# Editing a nanobody against an NlpC/P60 domain protein

The starting design was a nanobody that sat against a helix and the neighbouring strands and loops of an NlpC/P60 domain-containing protein from Propionibacteriaceae.

Target sequence: MAENIAPGQLPAASVEEAMAKAASMTGNWGYQNMCLSLVATFYGYTSAGEVGAQQAAATISAAGQMHTDLTNIPVGALIWYDGTPVGNPYGHVAMYAGDGMVFSNGAPTGVGLIPLHEPADGWGEPIIGWSSVWLPTATK

Starting nanobody: QVQLQESGGGLVQAGGSLRLSCAASGSILSTDLMGWYRQAPGKQREFVAISFATRRIYAGSVKGRFTISRDNAKNTVYLQMNSLEPEDTAVYYCNVLTRRGNYWGQGTQVTVSA

The two are predicted to dock like this:
Amino acid sequence: MAENIAPGQLPAASVEEAMAKAASMTGNWGYQNMCLSLVATFYGYTSAGEVGAQQAAATISAAGQMHTDLTNIPVGALIWYDGTPVGNPYGHVAMYAGDGMVFSNGAPTGVGLIPLHEPADGWGEPIIGWSSVWLPTATK
Amino acid sequence: QVQLQESGGGLVQAGGSLRLSCAASGSILSTDLMGWYRQAPGKQREFVAISFATRRIYAGSVKGRFTISRDNAKNTVYLQMNSLEPEDTAVYYCNVLTRRGNYWGQGTQVTVSA
């Protein structure tokens, strides 16, 4: 079931479409520092709003929609990472691709397919949890 | 570092089948993405199918007719294309995405005649 998504009433793309979009964007360097915009693009949105991933994750947690059990993450889920330990006020978000992998910017190839735990183990940004598609929007 | 060689394209009548192959040189993990895209004249390149680890994802227009498979020991990905239609006519490109790079083949032409 979809959670709250941006006003403007376009439904999120299917997980299959989001996965295909993510695959088509691998190697793209235009999304550095734009991780929330990137995952919004996977799901067919043109804007993710003005918040960063850290603030979006806090909003999702406050709404009771952040899941911390990592044993059965659905493909297409958004994975949220805490930037605080490394002084990154924007945090990080990626899309779960299954089999322990995520589509993410910040990979050596720009947008890439990397291990779920790589932002924690390699960048120092621990996993906060996962959610279904939840993309805060600016009012318009 | 990764070089790709597609084969198996050609001319086939509608309703027929073709099997594309793409052999990759270099180090490829089972979790690395291998897949197929296509481009018809005057159109943007479009997703056909990808495989990584245990997952296989298909474009809606080919689901049920095309099957992607992979032989990790040979670093080779295949696309079995059944029930071909004239609208499947395109150059088919092999794609490999690793943590080190995003690699594309030169393409193989598939032409489906009525």

All structures and binding outcomes here were computed, not measured. Residues are numbered sequentially along each chain, without an antibody numbering scheme.

The nanobody's framework and CDR2 covered the target helix around M19, A20 and A23, with framework K63 forming a salt bridge to target E16. CDR2 also reached target A97, D99 and L113. CDR1 touched target M101, and CDR3 spanned target T26, P115 and E118. Each variant was compared with its parent, the best design up to that point. Edits always refer to nanobody residues.

## 1. I50Y + A53K + R99N

In CDR2, I50 rested on target A23 and A53 on target D99. In CDR3, R99 lay against target P115 and formed a salt bridge with E118. By the model, this variant was less likely to bind. It had no reliable pose, so lost charge pairing and crowding by the larger side chains were only possibilities.

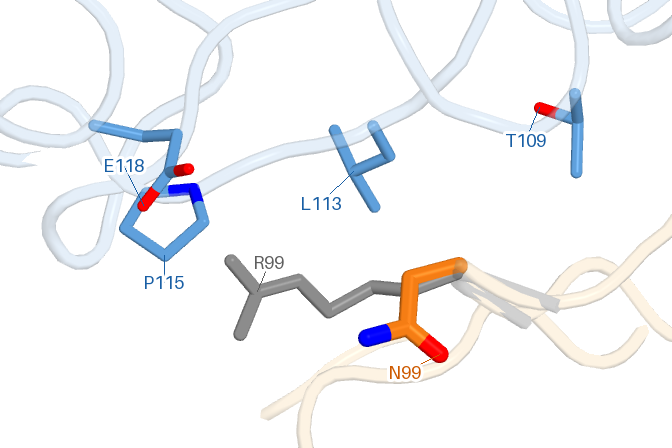
R99N laid onto the parent's pose near target P115 and E118, with the old side chain gray, the new one orange and target residues blue. In every panel, a dashed line is a polar contact in that particular model; the discussion ignores those that don't recur across predictions.

## 2. F52M + R99S + N102S

F52 in CDR2 contacted target M19, A97 and L113. R99 paired with target E118, and N102 in CDR3 hydrogen-bonded to the backbone of target T26. Binding became less likely in the model, and the placement was uncertain. Three contacting residues had changed, so none could be blamed individually.

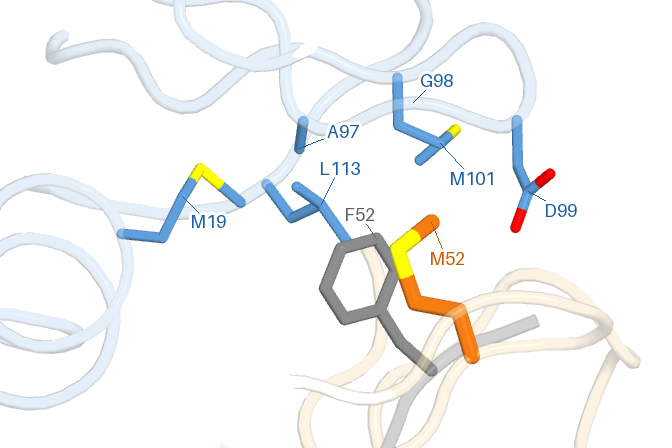
F52M near target M19, A97 and L113.

## 3. T31W + T98Q + G101Q

T31 in CDR1 leaned on target M101, while T98 and G101 in CDR3 only grazed target T109. The model rated this variant less likely to bind and could not place it confidently. All three edits added bulk, perhaps more than the interface could accommodate.

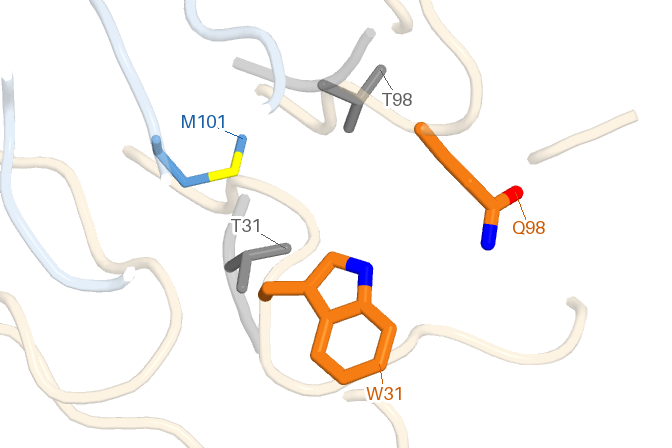
T31W and T98Q, with target M101.

## 4. T54K + L97Q

T54 in CDR2 packed against target D99 and hydrogen-bonded to it through both backbone and side chain. L97 in CDR3 touched target T26. This variant was predicted more likely to bind and became the parent.

K54 kept the backbone bond, while Q97 hydrogen-bonded to target T26 and contacted T109. Glutamine's amide plausibly suited these polar threonines. Lysine may have complemented the aspartate's charge, although no salt bridge appeared. Neither edit was tested alone.

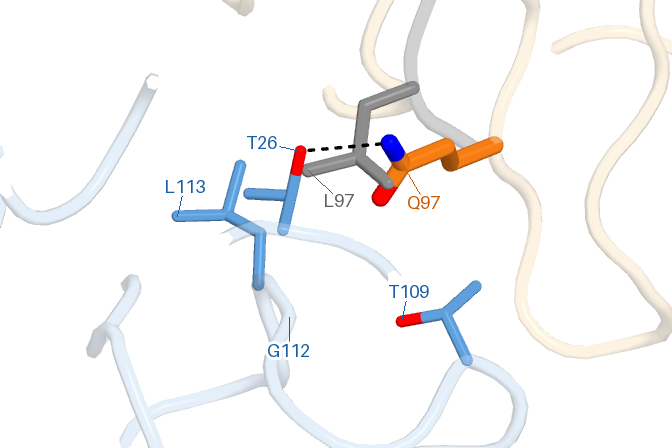
L97Q near target T26 and T109.

## 5. I57W

I57 in CDR2 now sat against target M19, A20 and F103, a hydrophobic patch. With tryptophan there, predicted binding became far less likely. No dependable pose emerged, and the large ring may not have fitted among this parent's side chains.

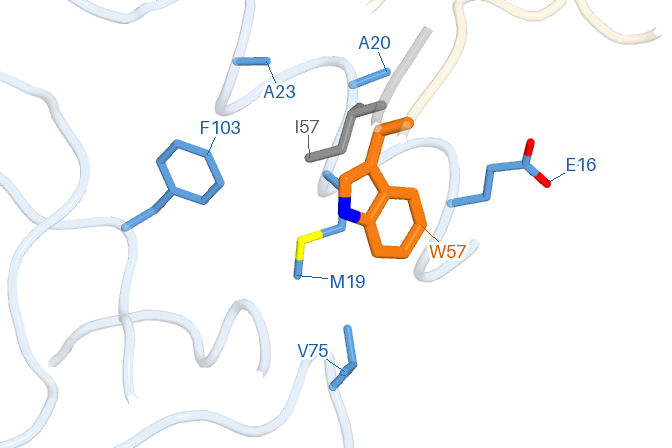
I57W near target M19, A20 and F103.

## 6. T31I + F52N + N102G

T31 brushed target M101 and L113, F52 covered target A97, M101 and L113, and N102 rested on target T109. The model found this combination much less likely to bind and gave no firm placement. Putting a small polar amide on a hydrophobic surface was a plausible cost of F52N, though it was not isolated.

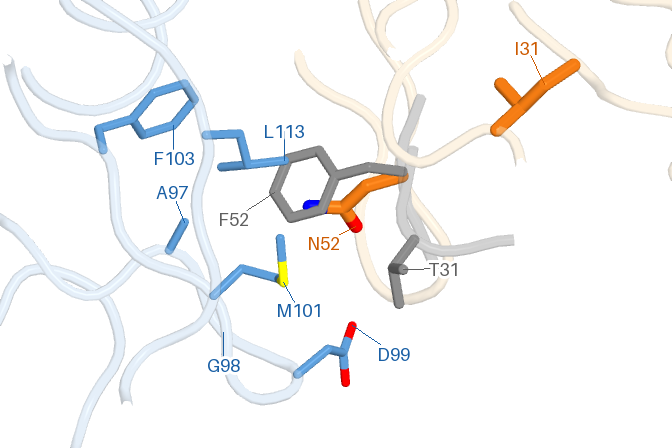
F52N and T31I laid onto the parent's pose near target A97, M101 and L113.

## 7. L29S + A53G + Q97L

L29 in CDR1 had no consistent target contact. A53 touched target D99, and Q97 engaged target T26 and T109. The modelled likelihood of binding fell sharply, leaving no trustworthy pose. Leucine could not make glutamine's side-chain hydrogen bond, and the other edits may have loosened their loops.

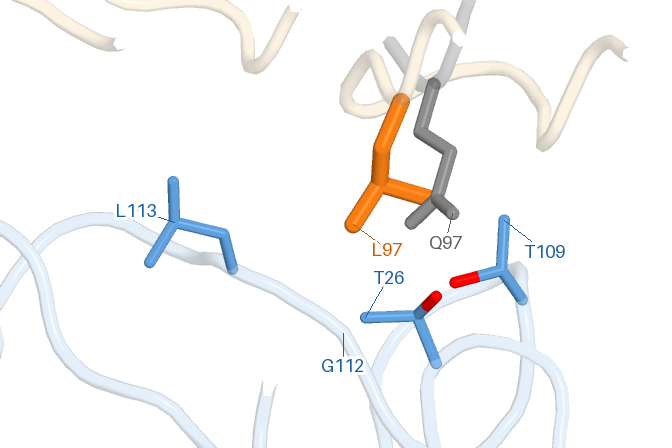
Q97L near target T26 and T109.

## 8. I57Y + R99N + G101D

I57 lay on target M19, A20 and F103, R99 paired with target E118, and G101 skimmed target T109. This variant was less likely to bind, by the model, and its position was unresolved. Removing a positive charge and adding a negative one may have been unfavourable near target E118.

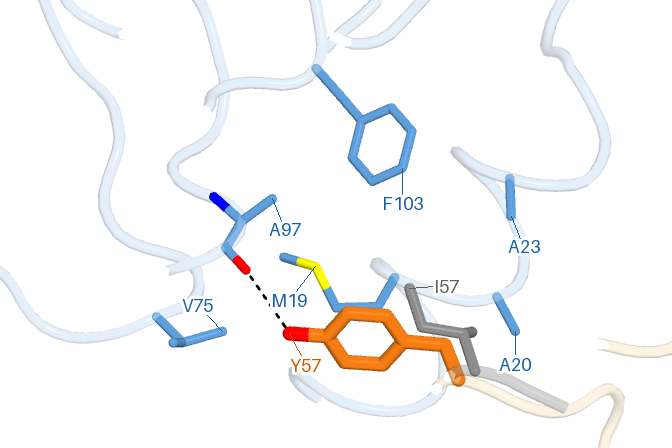
I57Y near target M19, A20 and F103.

## 9. I57V + R99T

Here two side chains were shortened: I57 on target M19, A20 and F103, and R99 at target E118. The prediction made binding less likely.

V57 kept target M19 and A20 but no longer reached F103. T99 gave up the salt bridge for a faint contact with target P108, and framework Y37 lost a hydrogen bond to target T26. The smaller residues apparently surrendered contacts without replacing them.

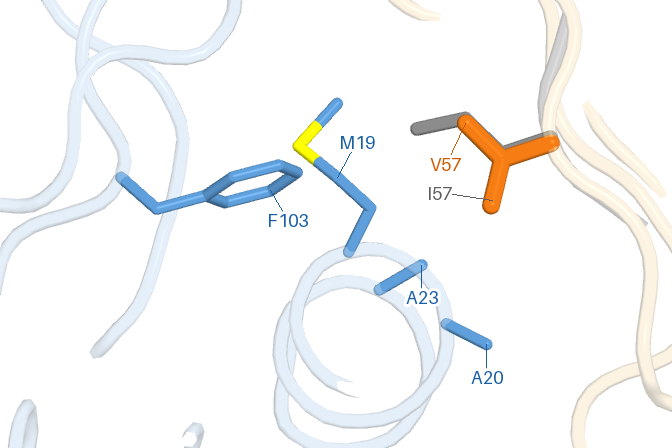
I57V near target M19, A20 and F103.

## 10. R99L

This edit replaced the arginine paired with target E118 by leucine. The model judged the variant far more likely to bind, and it became the parent.

L99 nestled against target P108, I114 and P115. Burying this nonpolar patch probably outweighed the salt bridge, since exposed charge pairs compete with water and often contribute little. The asparagine, serine and threonine tried earlier offered less hydrophobic surface, although each came with other edits.

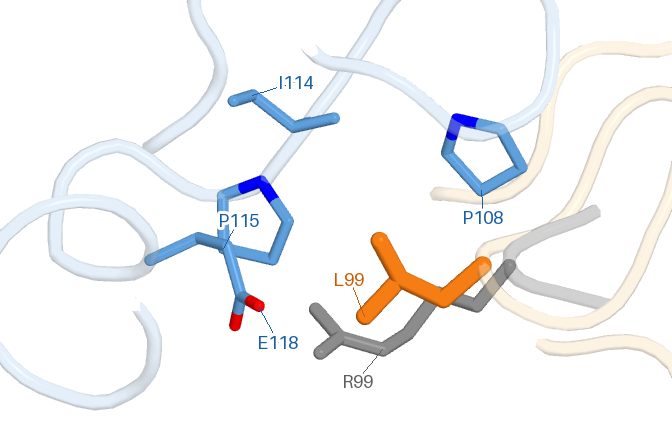
R99L near target P108, I114, P115 and E118.

## 11. I57W

I57 still contacted target M19, A20 and F103, and tryptophan was now tried alongside L99. The variant was far less likely to bind in the model. It lacked a convincing pose, suggesting that the change in CDR3 had not helped accommodate the ring in CDR2.

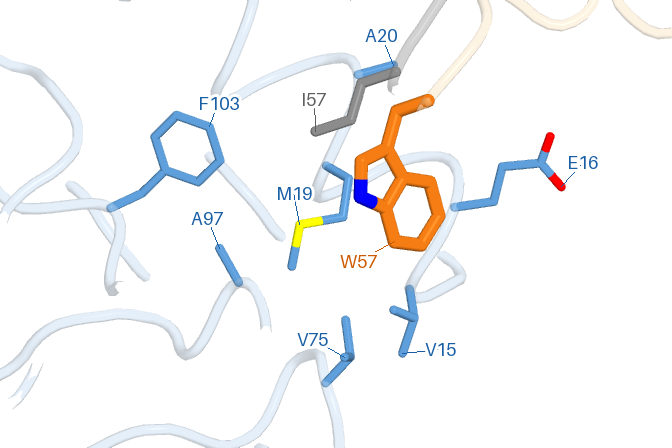
I57W near target E16, M19, A20 and F103.

## 12. L33F + Q97L + G101V

L33 in CDR1 lightly touched target T26 and L113. Q97 hydrogen-bonded to target T26 and contacted T109, while G101 grazed target P108. Binding was predicted to be much less likely, with no settled pose. This was another decline involving Q97L, consistent with a preference for glutamine, though the added bulk elsewhere could also have explained it.

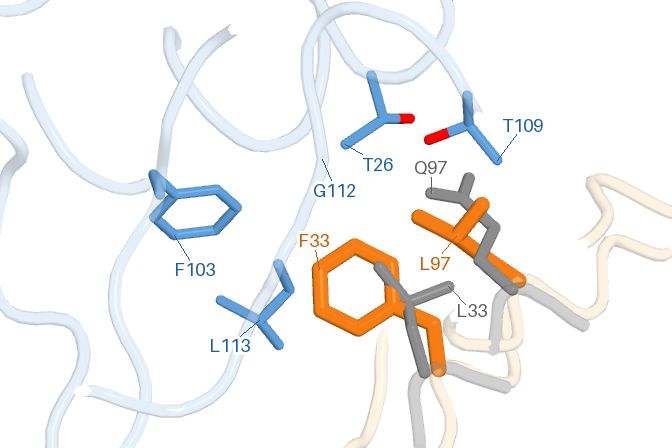
Q97L and L33F near target T26, T109 and L113.

## 13. R55S + Y58D + T98W

R55 in CDR2 formed a salt bridge with target D99. Nearby Y58 just reached target A20, and T98 brushed target P108. By the model, these edits made binding far less likely. Without a credible pose, the contacts could not explain which edit mattered.

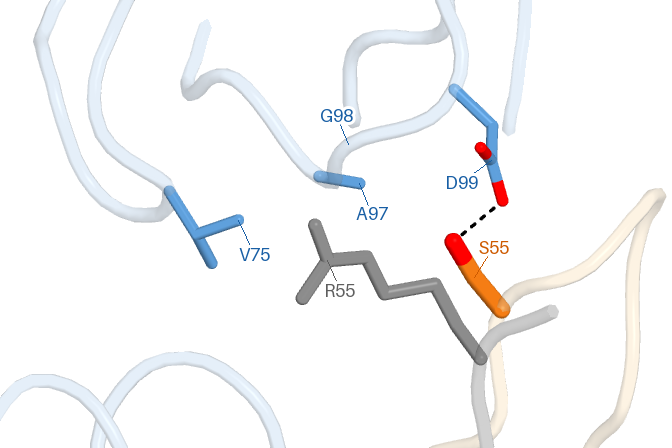
R55S near target G98 and D99.

## 14. L33M + R55Q + I57W

L33 skimmed target T26 and L113, R55 paired with target D99, and I57 lay on target M19, A20 and F103. The variant came out more likely to bind in the model and became the parent.

M33 packed against target T26. Q55 contacted target G98 and D99, hydrogen-bonding to the latter, and W57 lay across target E16, M19 and V75. Nanobody K63 gained packing against target E16, while Q97 exchanged its hydrogen bond to target T26 for one to the backbone of L113.

Tryptophan had twice been unfavourable alone, so its effect apparently depended on its companions. The shorter Q55 may have made room for the ring, but a contribution from M33 could not be separated.

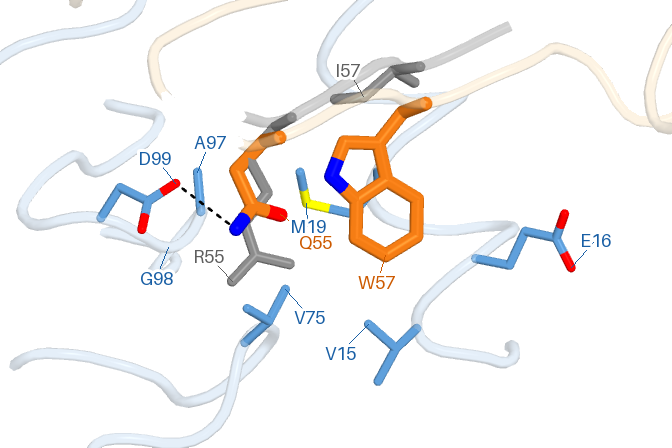
I57W and R55Q near target E16, M19, V75, G98 and D99.

## 15. F52G + G101P

F52 covered target A97, M101 and L113, while G101 scarcely met target T109. Predicted binding became far less likely, and no pose was well supported. Glycine probably left the hydrophobic patch uncovered, and proline may have constrained CDR3.

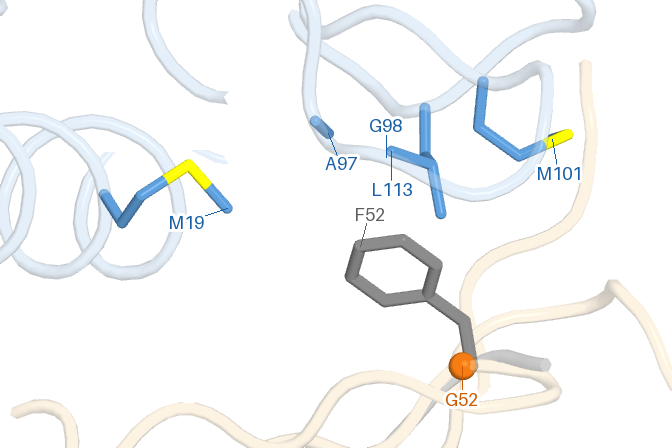
F52G laid onto the parent's pose near target A97, M101 and L113.

## 16. F52W

This edit enlarged the ring lying on target A97, M101 and L113. The model rated the variant much less likely to bind.

W52 nevertheless kept those contacts, reached target F103 and hydrogen-bonded to the backbone of target A97. The contacts did not explain the decline, although the larger ring may have strained the surrounding fit.

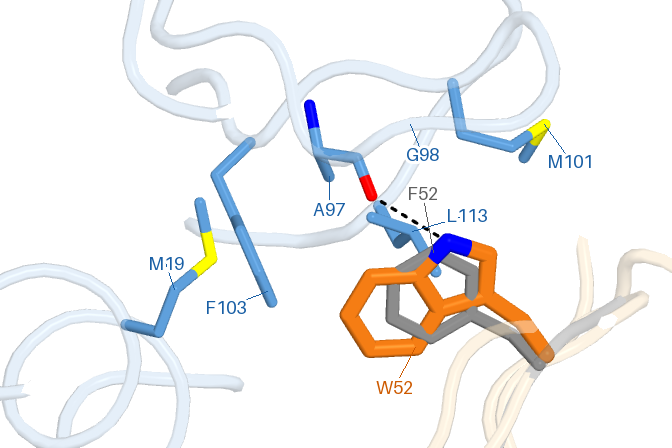
F52W near target A97, M101, F103 and L113.

## The final design

Variant 14 was the best overall, carrying L33M + T54K + R55Q + I57W + L97Q + R99L. By the model it was far more likely to bind than the start, with moderate confidence in its interface.

Final nanobody: QVQLQESGGGLVQAGGSLRLSCAASGSILSTDMMGWYRQAPGKQREFVAISFAKQRWYAGSVKGRFTISRDNAKNTVYLQMNSLEPEDTAVYYCNVQTLRGNYWGQGTQVTVSA

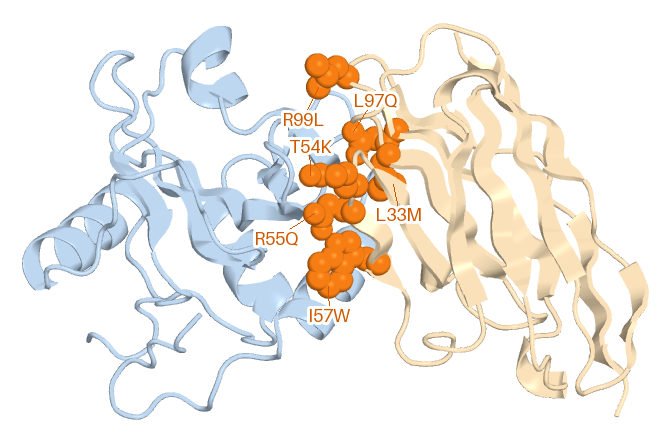
The whole final complex, with the target pale blue, the nanobody pale orange and side chains that differ from the start as orange spheres.

## What this target wants from a binder

The predictions favoured well-fitted hydrophobic side chains. Leucine at nanobody position 99, against target P108, I114 and P115, gave the clearest gain. Phenylalanine at 52 suited target A97, M101 and L113, and every variant replacing it fared worse. Nanobody F47 and I50 covered the helix around target A23, while tryptophan at 57 was favoured only alongside M33 and Q55.

Around these patches, the favoured designs used polar contacts: nanobody K54 and Q55 at target D99, Q97 at the backbone of target L113, Y37 at the backbone of target A23, and K63 at target E16. Much of this support came from combined edits or unedited residues, so individual contributions remained uncertain.

The predictions argued against resizing nanobody F52, introducing W57 alone, and combinations that put short polar residues at 99 or returned leucine to 97. They also favoured giving up a salt bridge when a snug nonpolar contact could take its place.